# Nanobody design against a Petrotoga alcohol dehydrogenase

Target, an alcohol dehydrogenase from unclassified Petrotoga (possibly a single domain): MLAGGLGTRLRPLTYAVPKPLLPIGEKPIIERIIENLKKQGIINFYISINYKGEMIKNYLKEGETLGVNIHYVEEKVFTGTAGPILHLPDNLQGDLVIYNGDVLSNIDLKRLHELLEEGQFDFVISSVKKEDYIDFGVLEFDENSKCLLGWKEKPTLYFYLNTGIYGIKKETIEFIKSQKEKNIQLSMPDLWSLLMEKGKKIGIYEHDGEWFDIGKMDEYLRVNKEVEK

Starting nanobody (VHH): QVQLQESGGGLVQAGGSLRLSCAASGSILRFKRMGWYRQAPGKQRELVAHSFLGIYDKYADSVKGRFTISRDNAKNTVYLQMNSLKPEDTAVYYCNAVKDLGGGRSREYWGQGTQVTVSS

Backbone model:
């Protein structure tokens, strides 16, 4: 399992402690994630770290106390949400799950992997559906001519959100590494664009369960209150 | 409407074991928290154990080390393994599930309960 560290959205809390080490109840976020993924059969982890990574390495070491194997992917600077892929070793044994360290979810990784294989996808994005109701008429018009083009009365809008949890074929990792130099800034949207331009298939896994973006302060605080109830 | 059905209760000698099951009518992945409460005669309902997304398990102090909460997502079932039972564990055990509705709102679901009686 690959996890990337993101420290900027919780800034007041992350100046002294890296975000993955912030607690959910009595344990750090990263430990909670590792234990959950281990329950699903993941025992080999690649953790992307940067200059703040010393505390993470000191806490987790090589995963001995958690019964897992941890390998660190060290970067000089943050290279984007997909940049750590370029630093993975060449001797990977199989497909990977990429898991954003800011996310708590009860996603079923076996089903994610099954979609990757059975759909013959090169990459899979896990998604949750959000509905939004607009209790007004919504107008469309040409902003230059000021002419009405259309309208919808009280529409329900549907959004399929990027969860930050992905499945990726080993061969796709090898392909990405052949296309890009290390240390290049690479976001997930940039990666998706590259893959689609090269004729690769990107699938969507619809997660019909819970997903919390604990990179947001209010969501982090709310989740902590829920676990202490 | 979600339905929760408990099973596995009964009469057991002190020191014995029971395993309670709570079968949900739909996917248990849709609940942020599931767990077990109990109510002895003349007492208030109390937490026994709950699990937040399978990431954080909380137990009442009186059952720590003796009871274990677990789940089978494929069967949409949550379990409570009860070991080293004591007469004071005698109660009706209720399954509870909590769905996140967003905006700080939640909805709770309860089973009808299963009787556990521990004889000395």
């Amino acid at each position: 399992m690959l996890a990337g560290g993101l420290g900027t959205r919780l800034r007041p809390l992350t100046y002294a402690v890296p975000k993955p080490l912030l607690p959910i109840g009595e344990k750090p976020i990263i430990e909670r994630i590792i234990e959950n993924l281990k329950k699903q059969g993941i025992i080999n982890f690649y953790i992307s770290i940067n200059y703040k990574g010393e505390m993470i390495k000191n806490y987790l070491k090589e995963g001995e106390t958690l019964g897992v194997n941890i390998h660190y992917v060290e970067e000089k600077v943050f290279t984007g949400t997909a940049g750590p892929i370029l630093h993975l070793p060449d001797n990977l044994q199989g497909d990977l799950v990429i898991y954003n360290g800011d996310v708590l979810s009860n996603i079923d990784l076996k089903r994610l992997h099954e979609l990757l294989e059975e759909g013959q996808f090169d990459f899979v994005i896990s998604s949750v559906k959000k509905e939004d109701y607009i209790d007004f008429g919504v107008l469309e018009f040409d902003e230059n001519s000021k002419c009405l083009l259309g309208w919808k009365e009280k529409p329900t809008l549907y959004f399929y959100l990027n969860t930050g949890i992905y499945g990726i074929k080993k061969e796709t990792i090898e392909f990405i590494k052949s296309q890009k130099e290390k240390n290049i800034q690479l976001s997930m949207p940039d990666l998706w664009s590259l893959l689609m331009e090269k004729g690769k298939k990107i699938g969507i896994y619809e997660h019909d369960g819970e997903w919390f973006d604990i990179g947001k302060m209010d969501e982090y605080l709310r989740v902590n209150k829920e676990v202490e109830k | 409407q979600v339905q929760l059905q408990e099973s596995g209760g009964g009469l057991v000698q002190a020191g014995g074991s029971l395993r309670l099951s709570c079968a949900a009518s739909g996917s248990i992945l849709r609940f942020k928290r599931m767990g077990w409460y109990r109510q002895a005669p003349g007492k208030q309902r109390e937490l026994v154990a709950h699990s937040f997304l399978g990431i954080y398990d909380k137990y009442a102090d009186s059952v720590k080390g003796r009871f274990t909460i677990s789940r089978d997502n494929a069967k949409n079932t949550v379990y409570l393994q009860m070991n080293s039972l004591k007469p004071e564990d005698t109660a009706v055990y209720y399954c509870n599930a909590v769905k996140d509705l967003g905006g700080g709102r939640s909805r709770e679901y309860w089973g009808q309960g299963t009787q556990v009686t521990v004889s000395s």

The site on the target spans helix residues R32, N36, K39, R222, V223 and E226 to E228, strand residues L104, S105 and F212, and loop residues I24, N106, D208 to E210 and K229. Numbering is sequential along each chain and follows no antibody scheme.

Nothing here is measured in a lab: structures and outcomes are all computed predictions. Each round makes a substitution in the reference, meaning the best design so far. The starting nanobody has no reliably predicted pose, so its contacts are unknown.

## Round 1: F52L

Leucine replaces the aromatic F52 in the binder's CDR2, whose partners on the target are undefined. The variant is predicted to underperform the reference. Its pose is also uncertain, so any role for the lost ring is a guess at this stage.

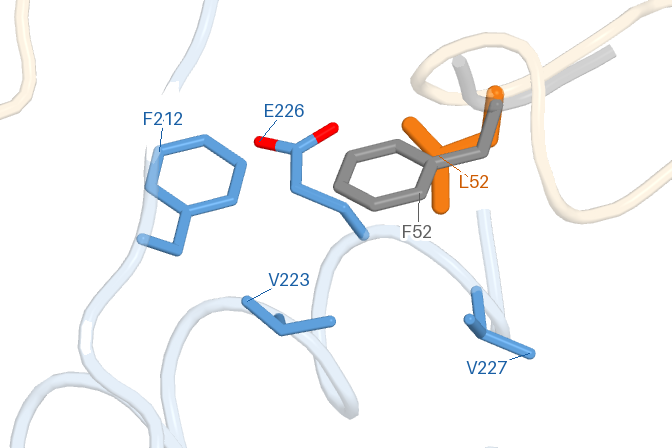
F52L, with the old side chain in gray, the new one in orange, and target F212, V223, E226 and V227 in blue. Only one of the repeated predictions is pictured each time, with dashes for its possible hydrogen bonds; only those that persist from model to model count as bonds in the text.

## Round 2: L53K

L53 in CDR2, also without assigned contacts, becomes a positively charged lysine. By the model's reckoning, this variant is a weaker binder than the reference. No dependable pose emerges, though the position may prefer a hydrophobic side chain.

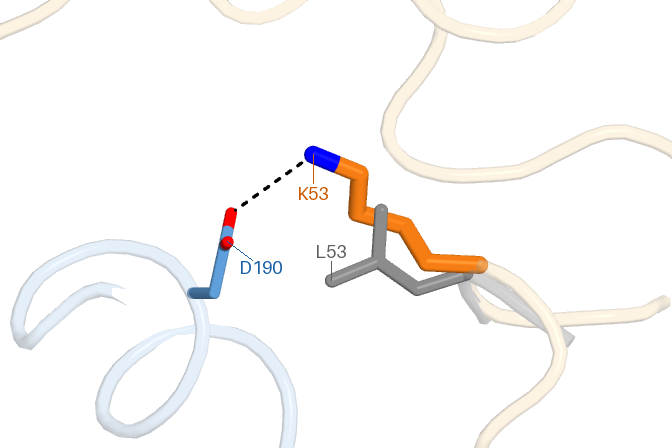
L53K near target D190, with the old binder laid onto the new pose.

## Round 3: R30S

A small serine replaces R30 in CDR1, which has no established partner. Predicted affinity for the target is lower than that of the reference. The arginine's charge or reach could matter, but there are no trustworthy contacts to confirm it.

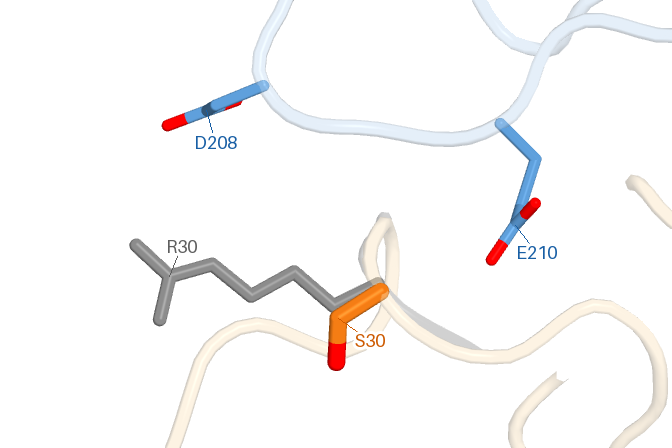
R30S with target D208 and E210.

## Round 4: I55L

I55 in CDR2, its contacts unknown, becomes the isomer leucine. The modelled grip on the target loosens. The pose stays unresolved; since size and hydrophobicity hardly change, the branching of the side chain is a possible cause.

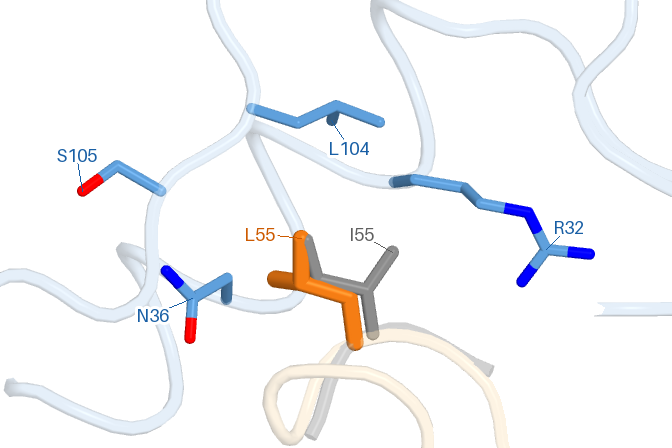
I55L with target R32, N36, L104 and S105.

## Round 5: R30F

The binder's R30, still without a known partner, becomes phenylalanine. In the prediction, the variant falls short of the reference. It cannot be placed reliably either, but neither a small polar residue nor a large ring stands in for arginine, which suggests that the positive charge is useful.

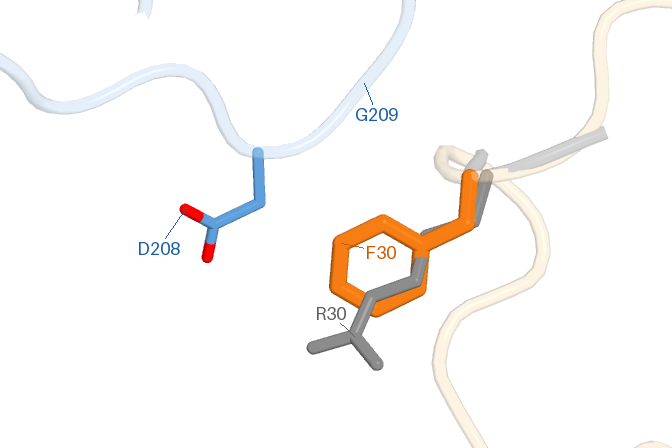
R30F with target D208 and G209.

## Round 6: L29D

Aspartate brings a negative charge to CDR1 in place of L29, whose contacts are undetermined. The model rates this variant a weaker binder than the reference. With no settled pose, contacts cannot explain the result.

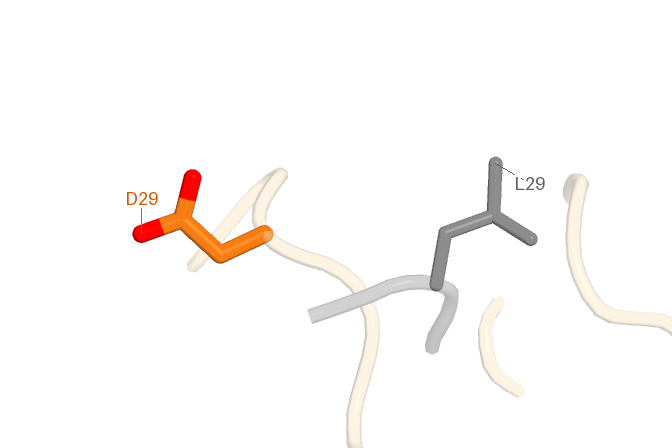
L29D, with the old binder laid onto the new pose and no target residue close enough to draw.

## Round 7: K32R

The binder's K32 in CDR1, with no defined contacts, becomes arginine. Computed affinity is lower than for the reference. The pose remains uncertain, but because the charge is conserved, the broad, polar guanidinium group may be a poorer fit.

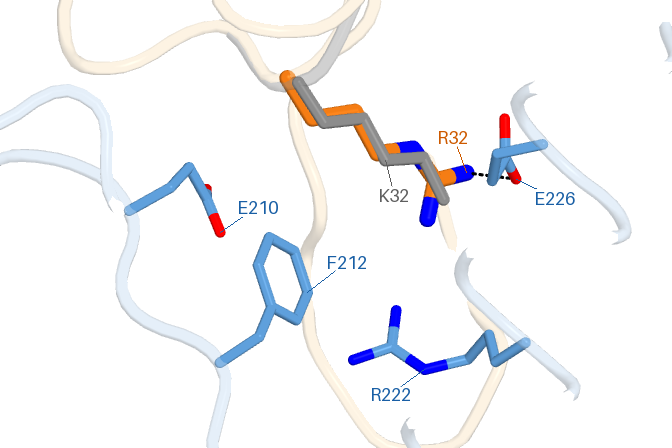
K32R with target E210, F212, R222 and E226.

## Round 8: L29S

The binder's L29, its partners still unknown, becomes an uncharged serine. The predicted hold on the target slackens. Again no contacts can be assigned, though two losses with small polar residues suggest that leucine's hydrophobic bulk helps, perhaps by shaping CDR1.

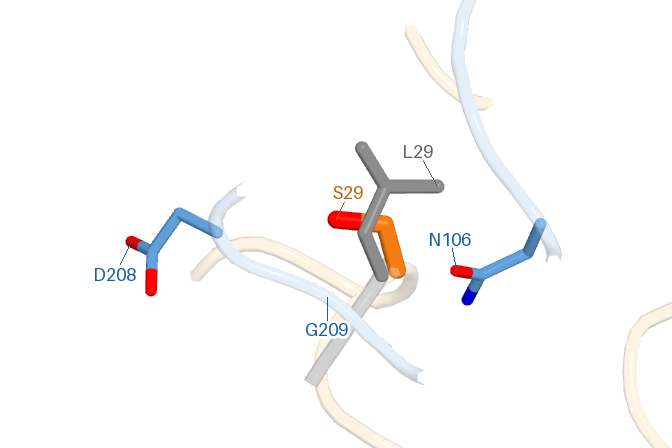
L29S with target N106, D208 and G209.

## Round 9: D100M

D100 in CDR3, which has no assigned partner, becomes methionine. This binder is expected to do worse than the reference. Its placement is unreliable, so it is only an inference that a long nonpolar side chain suits the position poorly.

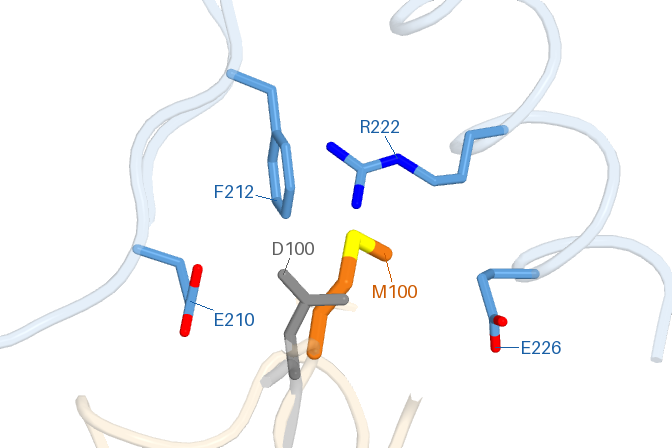
D100M with target E210, F212, R222 and E226.

## Round 10: G104P

Proline replaces G104 in CDR3, another residue without known contacts. As the model judges it, the variant binds more weakly than the reference. No clear pose accounts for this, but proline may forbid a loop shape that the flexible glycine allows.

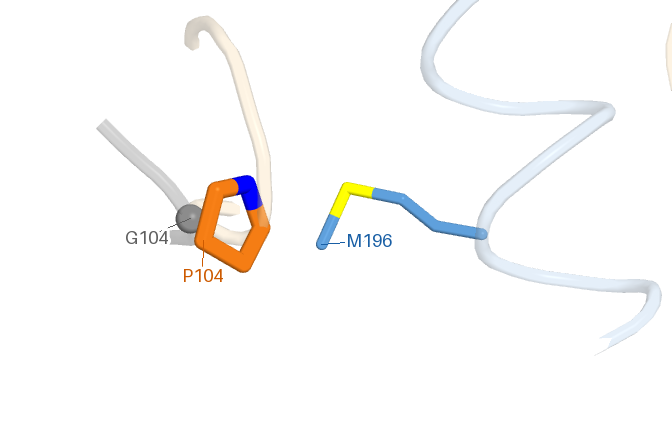
G104P near target M196, with the old binder laid onto the new pose.

## Round 11: D100N

The binder's D100, with contacts still undefined, becomes asparagine, which is similar in shape but neutral. Predicted affinity is higher than for the reference, and D100N is carried forward.

The binder now has a credible pose, in which N100 hydrogen bonds to target E210. Aspartate would probably repel that glutamate, whereas an amide can donate a hydrogen bond to it. Methionine also removes the charge yet fares worse, so the gain seems to require a compact polar group as well.

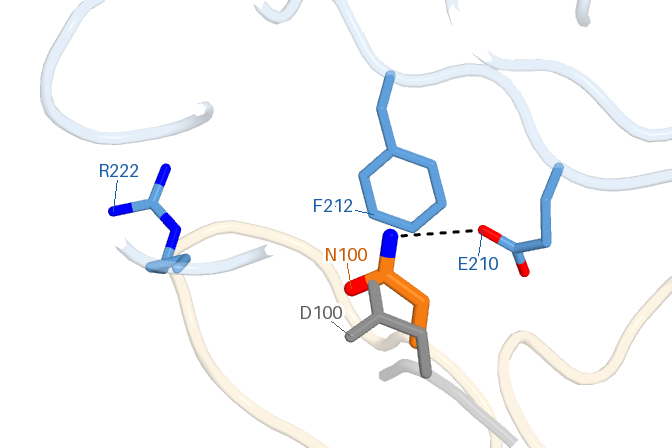
D100N with target E210, F212 and R222.

## Round 12: F31L

Leucine replaces F31 in CDR1, which only grazes target N106 and E210 in the new reference. The variant is predicted to underperform the reference by a wide margin, and it has no dependable pose. Such light contacts do not explain so large a loss; the ring may instead support the binder's own loop.

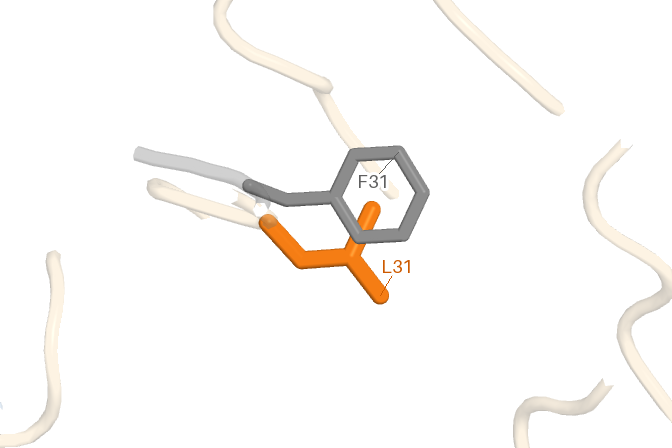
F31L, with no target residue close enough to draw.

## Round 13: V98G

V98 in CDR3, in marginal contact with target E226, becomes glycine. By the model's estimate, this is a weaker binder than the reference. The pose becomes uncertain, possibly because losing the side chain leaves the base of CDR3 more flexible, close to N100.

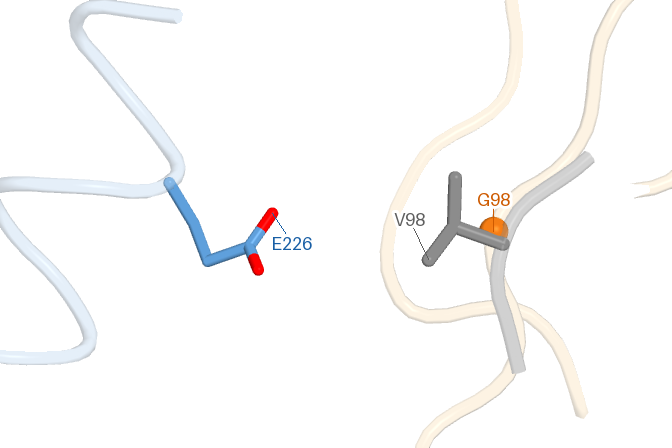
V98G with target E226.

## Round 14: S27I

S27 in CDR1, which just brushes target D208, becomes the bulkier, nonpolar isoleucine. Computed affinity is far lower than for the reference, and the binder can no longer be placed with confidence. The faint contact says little about why. Isoleucine might distort the loop or sit badly beside the acidic residue.

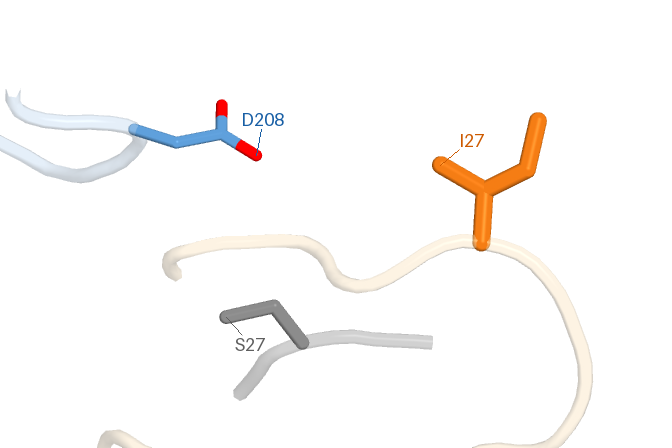
S27I near target D208, with the variant laid onto the earlier design's pose.

## Round 15: L53S

Serine replaces the binder's L53, which rests against target L104, N106, E210 and F212. The modelled grip loosens sharply, and no reliable pose remains. Serine is probably too small and polar to cover target L104 and F212. Together with the loss for lysine in the starting design, this points to a need for hydrophobic packing here.

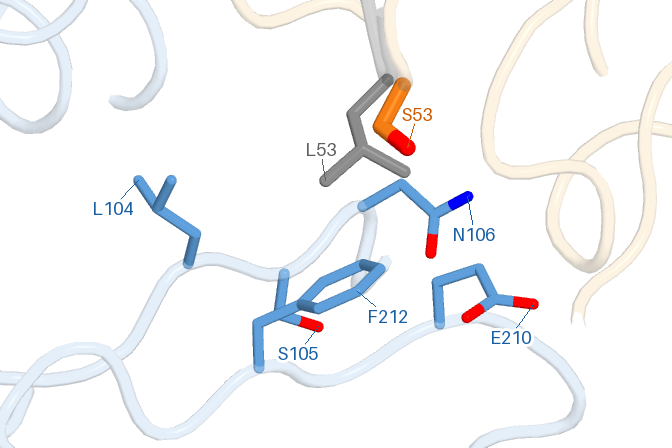
L53S with target L104, S105, N106, E210 and F212, the variant laid onto the earlier design's pose.

## Round 16: Y56I

Isoleucine replaces Y56 in CDR2, which lies against target G25, R32 and V227 and hydrogen bonds to E228. The binder is predicted to outperform the reference by a large margin, so D100N+Y56I becomes the reference.

I56 keeps the contacts with target R32 and V227, trades G25 for I24, and gives up the hydrogen bond. Nearby, binder F52 gains packing against target L104, and binder L53 against target S105. Packing is lost between binder R30 and target D208, and between binder I55 and target R32. The smaller aliphatic side chain probably matches target I24 and V227 better and lets CDR2 settle onto the hydrophobic surface, outweighing those losses.

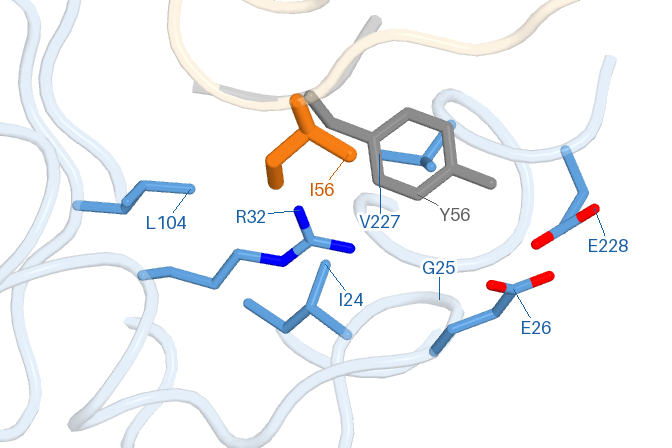
Y56I with target I24, G25, E26, R32, L104, V227 and E228.

## Round 17: K32F

Phenylalanine replaces the binder's K32, which packs against target E226 and forms a salt bridge with it. By the model's reckoning, the variant is a stronger binder than the reference, and K32F is kept.

F32 loses the salt bridge but still touches target E226, and it adds packing against E210 and F212. Target R222 also gains hydrogen bonds with binder N100 and the backbone of binder R105. Aromatic contact with F212, along with these CDR3 bonds, plausibly repays the lost charge pair. The earlier loss with arginine suggests that the ring's nonpolar character matters more than bulk alone.

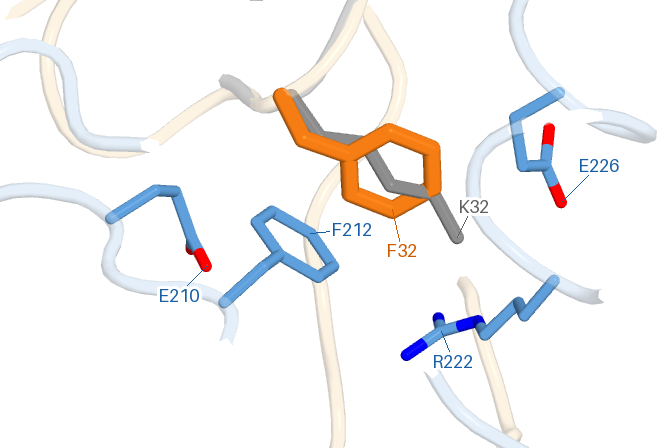
K32F with target E210, F212, R222 and E226.

## The best design

The best design is D100N+Y56I+K32F. It is predicted to bind far better than the starting nanobody, and its interface is modelled with moderate confidence.

Final sequence: QVQLQESGGGLVQAGGSLRLSCAASGSILRFFRMGWYRQAPGKQRELVAHSFLGIIDKYADSVKGRFTISRDNAKNTVYLQMNSLKPEDTAVYYCNAVKNLGGGRSREYWGQGTQVTVSS

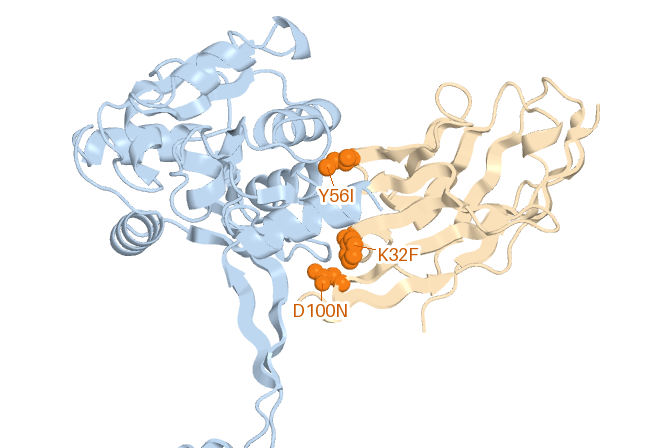
The whole final complex, with the target in pale blue, the binder in pale orange, and side chains that differ from the start as orange spheres.

## What this target wants from a binder

The predictions favor a hydrophobic core built mainly from CDR2. Binder F52 covers target L104, F212, V223, E226 and V227, while L53 lies across target L104 to N106, E210 and F212. Isoleucine is favored over leucine at binder position 55, against target N36 and L104, and over tyrosine at 56, against target I24, R32 and V227. An aromatic ring at binder position 32 extends this core over target F212.

Around the core, the modelled contacts are largely polar. A neutral amide at binder position 100 hydrogen bonds to target E210 and R222. Binder R30 and R33 form salt bridges with target D208 and E226, respectively, while binder H50 and K58 bond to the target backbone at K229 and E228. The roles of R33, H50 and K58 are untested by substitution.

The predictions argue against polar or charged residues at binder positions 29 and 53, leucine at 52, arginine at 32, aspartate or methionine at 100, proline at 104, and loss of the arginine at 30. They also favor keeping binder S27, F31 and V98: a residue that scarcely meets the target can still be costly to replace.